Shaping a nanobody against 7-cyano-7-deazaguanine synthase

The starting design is a nanobody that rests its CDR2 and CDR3 loops against 7-cyano-7-deazaguanine synthase from Polaromonas sp. Nothing here is measured: all structures and outcomes are computed predictions.

Target sequence: MHTSALVLFSGGQDSTTCLAQALSKYERVETVAFDYGQRHKVELDARLNVLREIKSRFPHWAPKLGEDHLLDLAVLGQVSDTSLTRDVAFKMENSGLPNTFVPGRNLLFLTLAAALAYRRDLQVLVTGVCETDFSGYPDCRDDTIKAMQLALSLGMDKRFLIETPLMWIDKADTWRLAHALGGQALVDLIIEHTHTCYLGDRTHRQAWGYGCGACPACELRARGYERYAAALSKP

Starting nanobody: QLQLVESGGGLVQAGGSMRLSCAASGFSDVVDWGWHRQAPGKQRELVAKIFKDRTKYDDSVKGRFTISRDNTKNTVYLQMNSLKVEDTAVYYCAAWVDNGGGFDLYWGQGTQVTVSS

The predicted pose of the binder on its target:
Amino acid sequence: MHTSALVLFSGGQDSTTCLAQALSKYERVETVAFDYGQRHKVELDARLNVLREIKSRFPHWAPKLGEDHLLDLAVLGQVSDTSLTRDVAFKMENSGLPNTFVPGRNLLFLTLAAALAYRRDLQVLVTGVCETDFSGYPDCRDDTIKAMQLALSLGMDKRFLIETPLMWIDKADTWRLAHALGGQALVDLIIEHTHTCYLGDRTHRQAWGYGCGACPACELRARGYERYAAALSKP
Amino acid sequence: QLQLVESGGGLVQAGGSMRLSCAASGFSDVVDWGWHRQAPGKQRELVAKIFKDRTKYDDSVKGRFTISRDNTKNTVYLQMNSLKVEDTAVYYCAAWVDNGGGFDLYWGQGTQVTVSS
Repeated sequence: MHTSALVLFSGGQDSTTCLAQALSKYERVETVAFDYGQRHKVELDARLNVLREIKSRFPHWAPKLGEDHLLDLAVLGQVSDTSLTRDVAFKMENSGLPNTFVPGRNLLFLTLAAALAYRRDLQVLVTGVCETDFSGYPDCRDDTIKAMQLALSLGMDKRFLIETPLMWIDKADTWRLAHALGGQALVDLIIEHTHTCYLGDRTHRQAWGYGCGACPACELRARGYERYAAALSKP
Repeated sequence: QLQLVESGGGLVQAGGSMRLSCAASGFSDVVDWGWHRQAPGKQRELVAKIFKDRTKYDDSVKGRFTISRDNTKNTVYLQMNSLKVEDTAVYYCAAWVDNGGGFDLYWGQGTQVTVSS
């Protein structure tokens, strides 16, 4: 029976919901994120804030939540044809590097997460990928994850499980899952401390969290929250 | 190679109409279009946006401006009616592009709209 997990944790709504599910299910949970030129420092800060708030507000989860890891993946720039300078128009606003495109990037994340889990004797990898919210990116599809689980288990001679709690649910159901896991307290934590906005905006508070309200990530989160909130008012 | 090209700006009398266009070349996956404007001495502000089947407008332009898009031409439009002197600004096209692991924001160079009384 599996008692330990490593959660791929970016500090957004999805990964926080996955972290809560792992904490409700396993006795020892650690977290990992990858620094590969994320646009804004606020995204990295959000991860730390969420972990602090979970330990503070959820005493039944706090003893289970262990070490957080941040792995440097600057090497992605060396293997990508898409160059770190692809978003040239955005540079004049003192932002961080643009998001680095690498085909199969999620496979790299899972491989490094598995290596870390091996070294730390963690049995389950938890990732917030889904097939339904975007055009089903090839490296996030259910069959890809299952193949990856087999390859990593065979290649490391250790039985890994890769769990994907959000694979078949939408953003509204993701809010509903968070509420089921940690109640309004977890929903409030997600609103106040997770980060979604691609412009790094922490100055505008919306009903669903902080963000500019204008970028695609803000729109997707807002639409999911609207459907979730509407369902609460109708039994 | 990746370009947003605005067109349609210029001088117009108050009460008149103008249509701005912004064509994306080198992009294939524009998810979200926006029009922003920057008046002299002011911050750039969102005027209108279109995301999937949803549009949003700044209160100052509701009922007068209409954003639309043509996915076959990878182009966004801003129809501006009942123009006022306070609509005078540089108008910028913004495009959010899905890069397979997130979204990147691209800006056009801007087009001047001047509304005379």

Residues are numbered sequentially along each chain, not by an antibody scheme. In CDR2, binder F51 lies against target E219, L220 and R223, while binder K49, R54 and K56 form salt bridges with E219. In CDR3, W96 covers target Y198, L199, C215 and P216, and binder F103 meets target F134, Y198 and P216. Every mutation below is in the binder, and each design is compared with its parent sequence, the best so far.

The first design, W96F/N99D, scores below the parent sequence. It has no reliable pose. Binder N99 only grazes the target in the parent, so shrinking the well-packed tryptophan is the likelier cause, although the mutations are not separated.

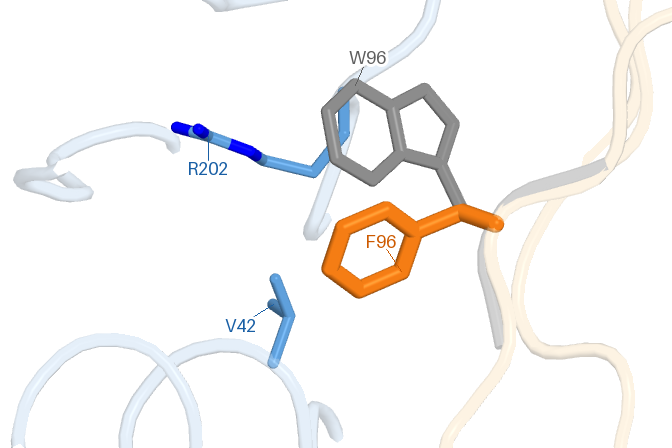
W96F near target V42 and R202, with the old binder overlaid on the new pose, the old side chain gray, the new one orange and target residues blue. These views use one predicted model apiece and draw its polar contacts as dashes; a bond that most other predictions lack is treated as absent in the text.

With R54Y/F103V, predicted affinity falls. Tyrosine cannot keep the arginine's salt bridges to target E219 and E226, and valine offers less packing surface than phenylalanine. Either loss could explain why the nanobody's placement becomes uncertain.

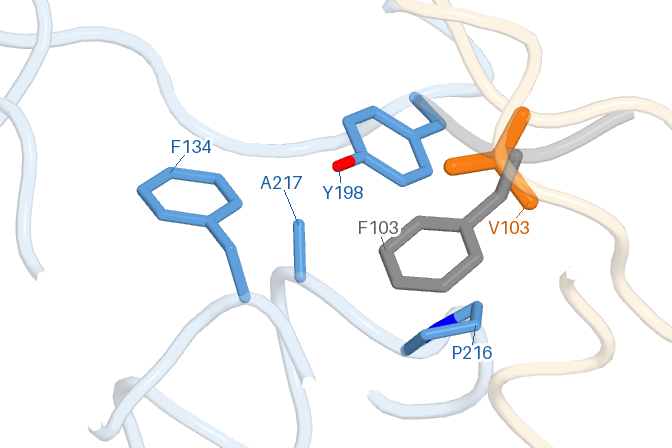
F103V with target F134, Y198, P216 and A217.

Y106W is expected to be a weaker binder. The original CDR3 tyrosine has no stable contact with the target and the mutant has no dependable pose, so contacts do not explain the result.

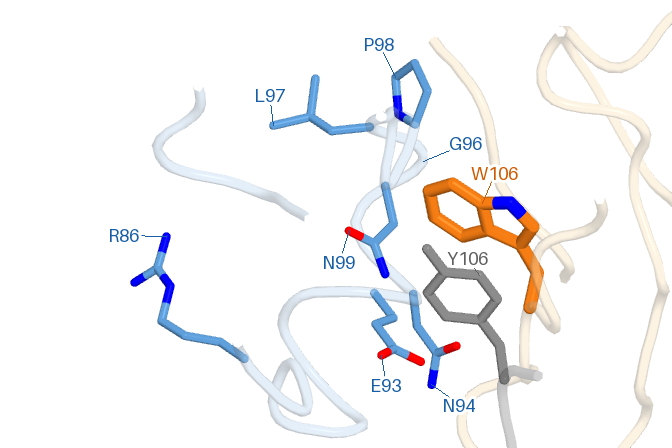
Y106W with target R86, E93, P98 and N99.

D32S/K52E scores far above the parent sequence and takes its place. Binder K52 merely brushes target R223, a like charge, whereas E52 forms a salt bridge with it and packs against target F134. Binder F51 also gains a backbone hydrogen bond to R223. In CDR1, S32 stays at the margin but removes a negative charge near target E219. Better charge matching plausibly explains the gain, though neither mutation is tested alone.

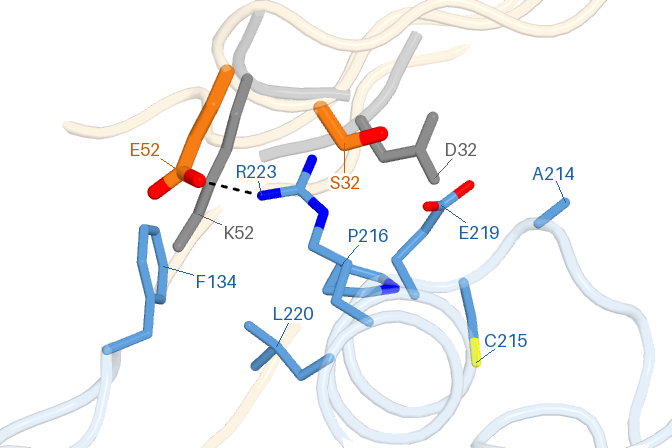
K52E and D32S with target F134, A214, P216, E219 and R223.

Predicted affinity rises with V97T, which is carried forward. Threonine resembles valine in shape but adds a hydroxyl. Neither makes steady contact with the target, so any explanation, such as an effect on the shape of CDR3, is conjecture.

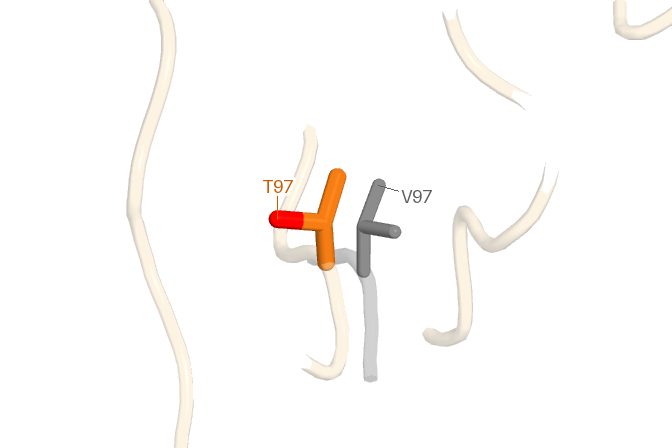
V97T, with no target residue close enough to draw.

R54Y/F103I underperforms badly in silico. It gives up the salt bridge from binder R54 to target E226 and the aromatic ring against target F134, Y198 and P216, and no convincing pose remains. Isoleucine is hydrophobic, but its branched shape may be a poor substitute for a flat ring.

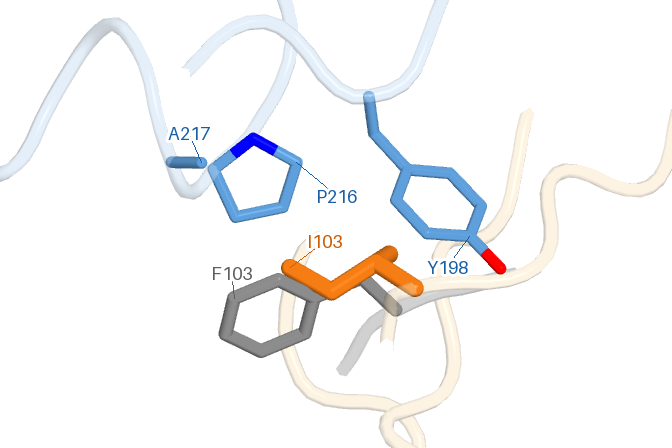
F103I with target Y198, P216 and A217, the old binder overlaid on the new pose.

D104Q leaves predicted affinity about level. Where aspartate skims target P98 and N99, glutamine packs against the proline and hydrogen-bonds to the asparagine's backbone. Binder L2, L4 and F27 reach target F90, but binder K49 loses its hydrogen bond to the backbone of target G213. The changes may offset each other, and the parent stays.

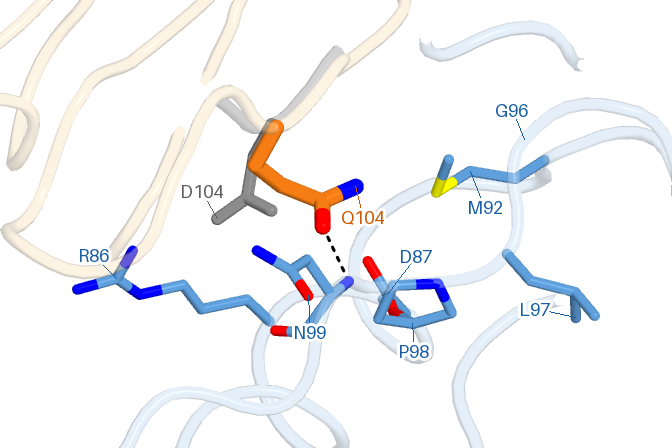
D104Q with target R86, D87, P98 and N99.

G100M scores about the same as the parent sequence and is not kept. Methionine lies against target F101, Y137 and P138, a surface glycine hardly reaches. However, binder V31 and E52 leave target F134, and binder G102 loses its backbone hydrogen bond to Y137. The new packing seems to be paid for elsewhere.

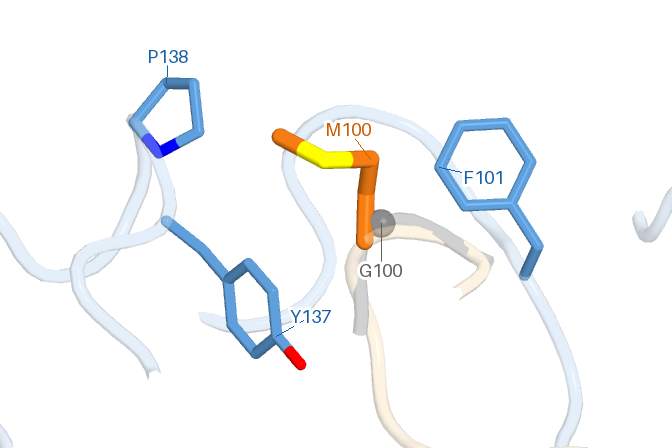
G100M with target F101, Y137 and P138.

K49L/D104H slightly outperforms the parent in silico and becomes the new parent sequence. Leucine surrenders the lysine's salt bridge to target E219 and hydrogen bond to target G213, but packs against A214 and E219, while binder K56 takes over the bond to G213. Histidine hydrogen-bonds to target K91 and rests against target K91 and N99. This design alone cannot show which mutation helps.

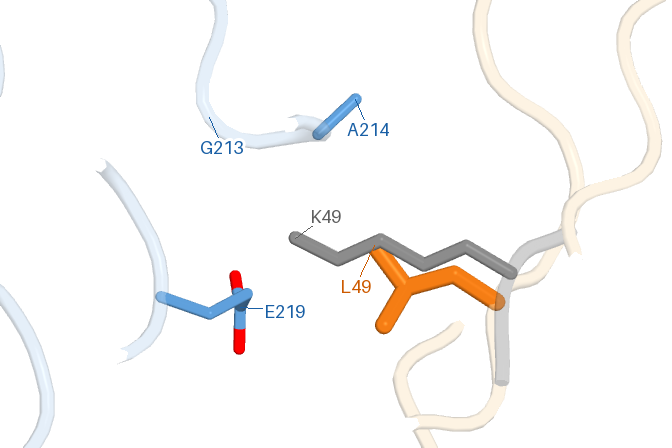
K49L with target G213, A214 and E219.

Y106E lowers predicted affinity. In this parent, the tyrosine hydrogen-bonds to target D87 and leans on target K91; glutamate only grazes target R86. The pose shifts, and binder K56 loses its bond to target G213. A carboxylate probably sits poorly beside D87, but since tryptophan also scores below tyrosine, side-chain shape may matter too.

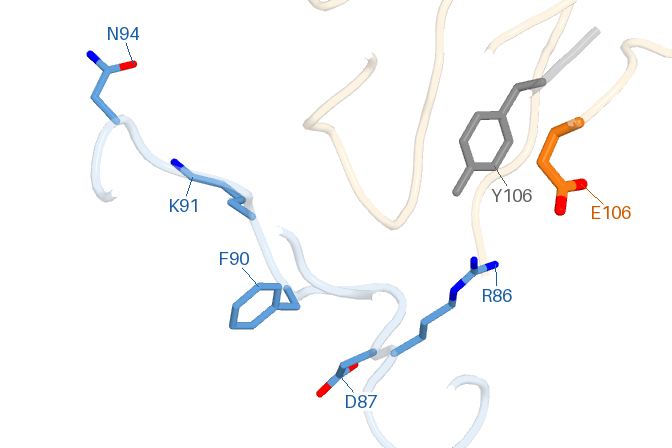
Y106E with target R86, D87, F90 and K91.

R54Y/H104D is expected to bind about as well as the parent sequence, which is retained. Y54 packs along target E219, R223 and E226 and hydrogen-bonds to E226, while D104 forms a salt bridge with target K91. The nanobody shifts, gaining a salt bridge from its D53 to target R227 but drawing its V31 and E52 off target F134. Because tyrosine is accommodated here, the F103 mutations become stronger suspects in the earlier R54Y designs.

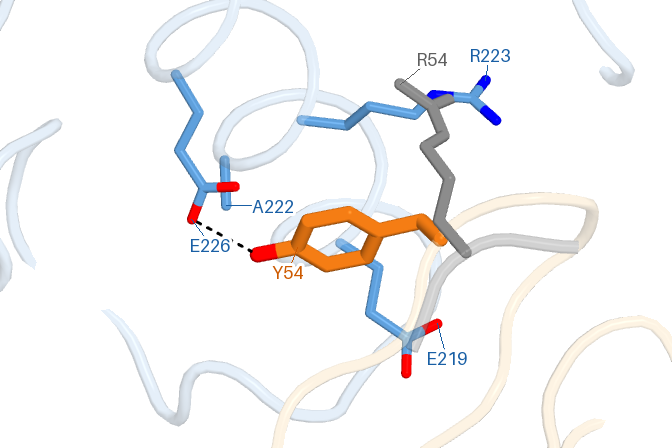
R54Y with target E219, A222, R223 and E226, the old binder overlaid on the new pose.

T97V/H104S scores below the parent sequence. Serine trades the histidine's hold on target K91 for packing against target F90 and a hydrogen bond to target N99, and binder F103 loses contact with target N99 and A217. Position 97 still has no steady partner. Undoing the favorable V97T may account for the decline, though serine could contribute.

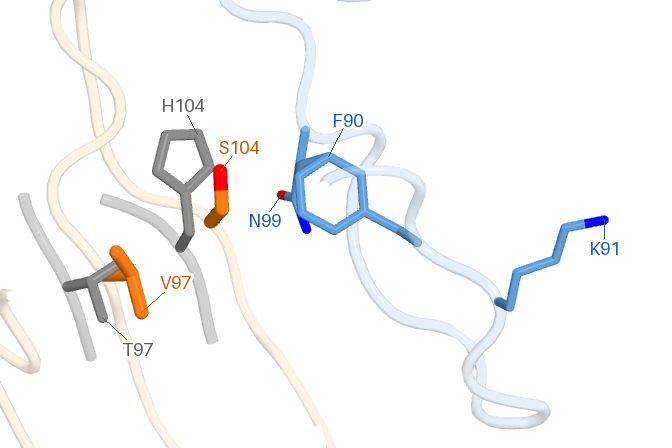
H104S and T97V with target F90, K91 and N99.

H104D on its own is expected to be a stronger binder, and it is adopted. The contacts do not show why: the restored aspartate only brushes target N99, and the histidine's interactions with target K91 disappear. The comparisons are more informative. This design differs from the V97T design only by K49L, so the leucine earns the credit for the net gain since then. R54Y, in turn, appears to cancel the benefit of H104D when the two are combined.

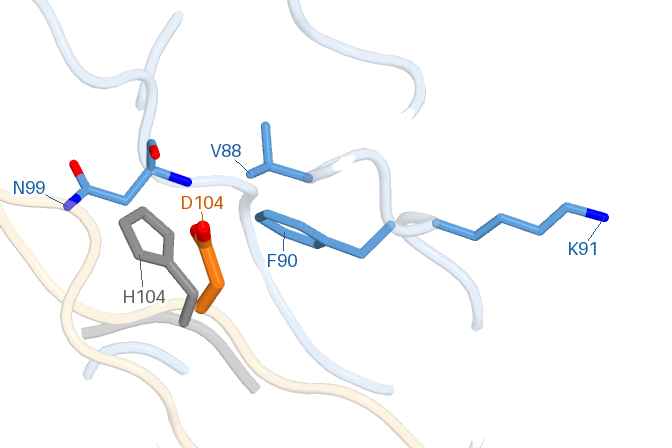
H104D with target V88, F90, K91 and N99.

Predicted affinity falls sharply with W96R. A flexible, charged side chain replaces the broad ring covering target Y198, L199, C215 and P216, and the nanobody can no longer be placed reliably. This largely nonpolar patch probably offers little to repay the cost of burying a charge.

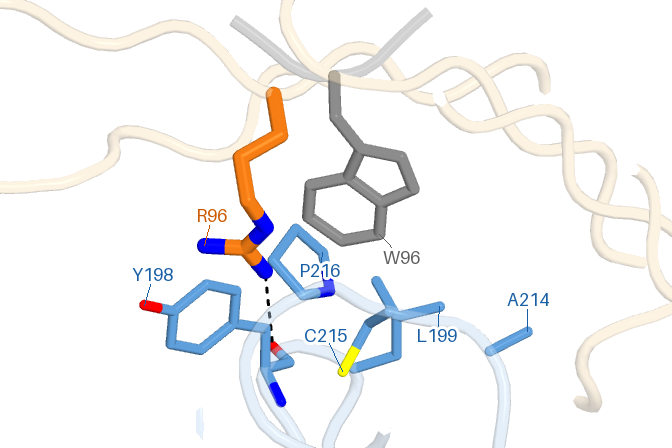
W96R with target Y198, L199, C215 and P216.

R54Q/F103L scores far below the parent sequence. Glutamine cannot form the salt bridge to target E226, leucine lacks the ring that meets target F134, Y198 and P216, and the pose is unresolved. The result fits a need for an aromatic residue at binder position 103, although that position is never changed without position 54.

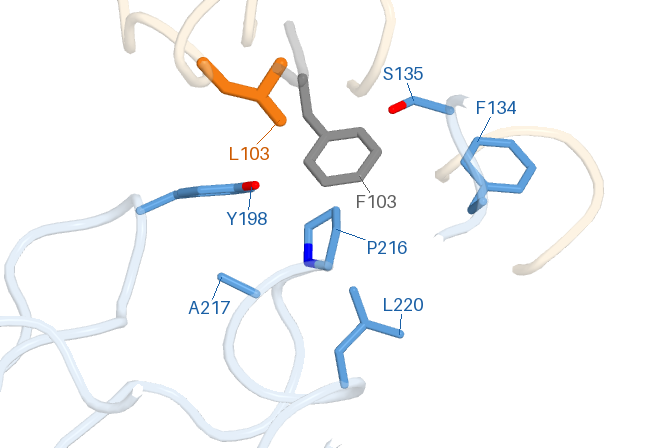
F103L with target F134, Y198, P216 and L220.

The best design overall is the one obtained with H104D. Relative to the start it carries D32S/K49L/K52E/V97T, has a confidently modelled interface, and is expected to be a far stronger binder.

Final nanobody: QLQLVESGGGLVQAGGSMRLSCAASGFSDVVSWGWHRQAPGKQRELVALIFEDRTKYDDSVKGRFTISRDNTKNTVYLQMNSLKVEDTAVYYCAAWTDNGGGFDLYWGQGTQVTVSS

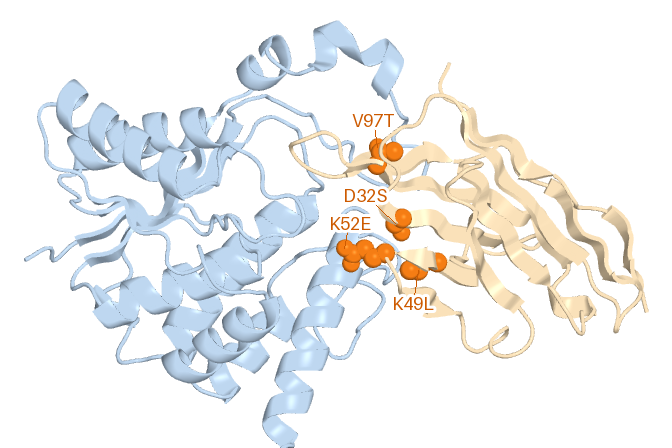
The final complex, with the target pale blue, the binder pale orange and side chains that differ from the start as orange spheres.

For this target, the predictions favor an aromatic core around target P216: binder W96 against Y198 and L199, binder F103 against F134 and Y198, and binder F51, which is never varied, along the adjoining helix. Around that core they favor matched charges, with binder E52, R54 and K56 facing target R223, E226 and E219, respectively. Elsewhere in the binder they prefer leucine at 49, threonine at 97, tyrosine at 106 and, together with E52, a small neutral serine at 32.

The changes to avoid are replacing W96, particularly with a charged residue, and exchanging F103 for an aliphatic side chain while also giving up R54. Larger side chains at binder positions 100 and 104 add contacts with no predicted benefit of their own, so glycine and aspartate suffice there.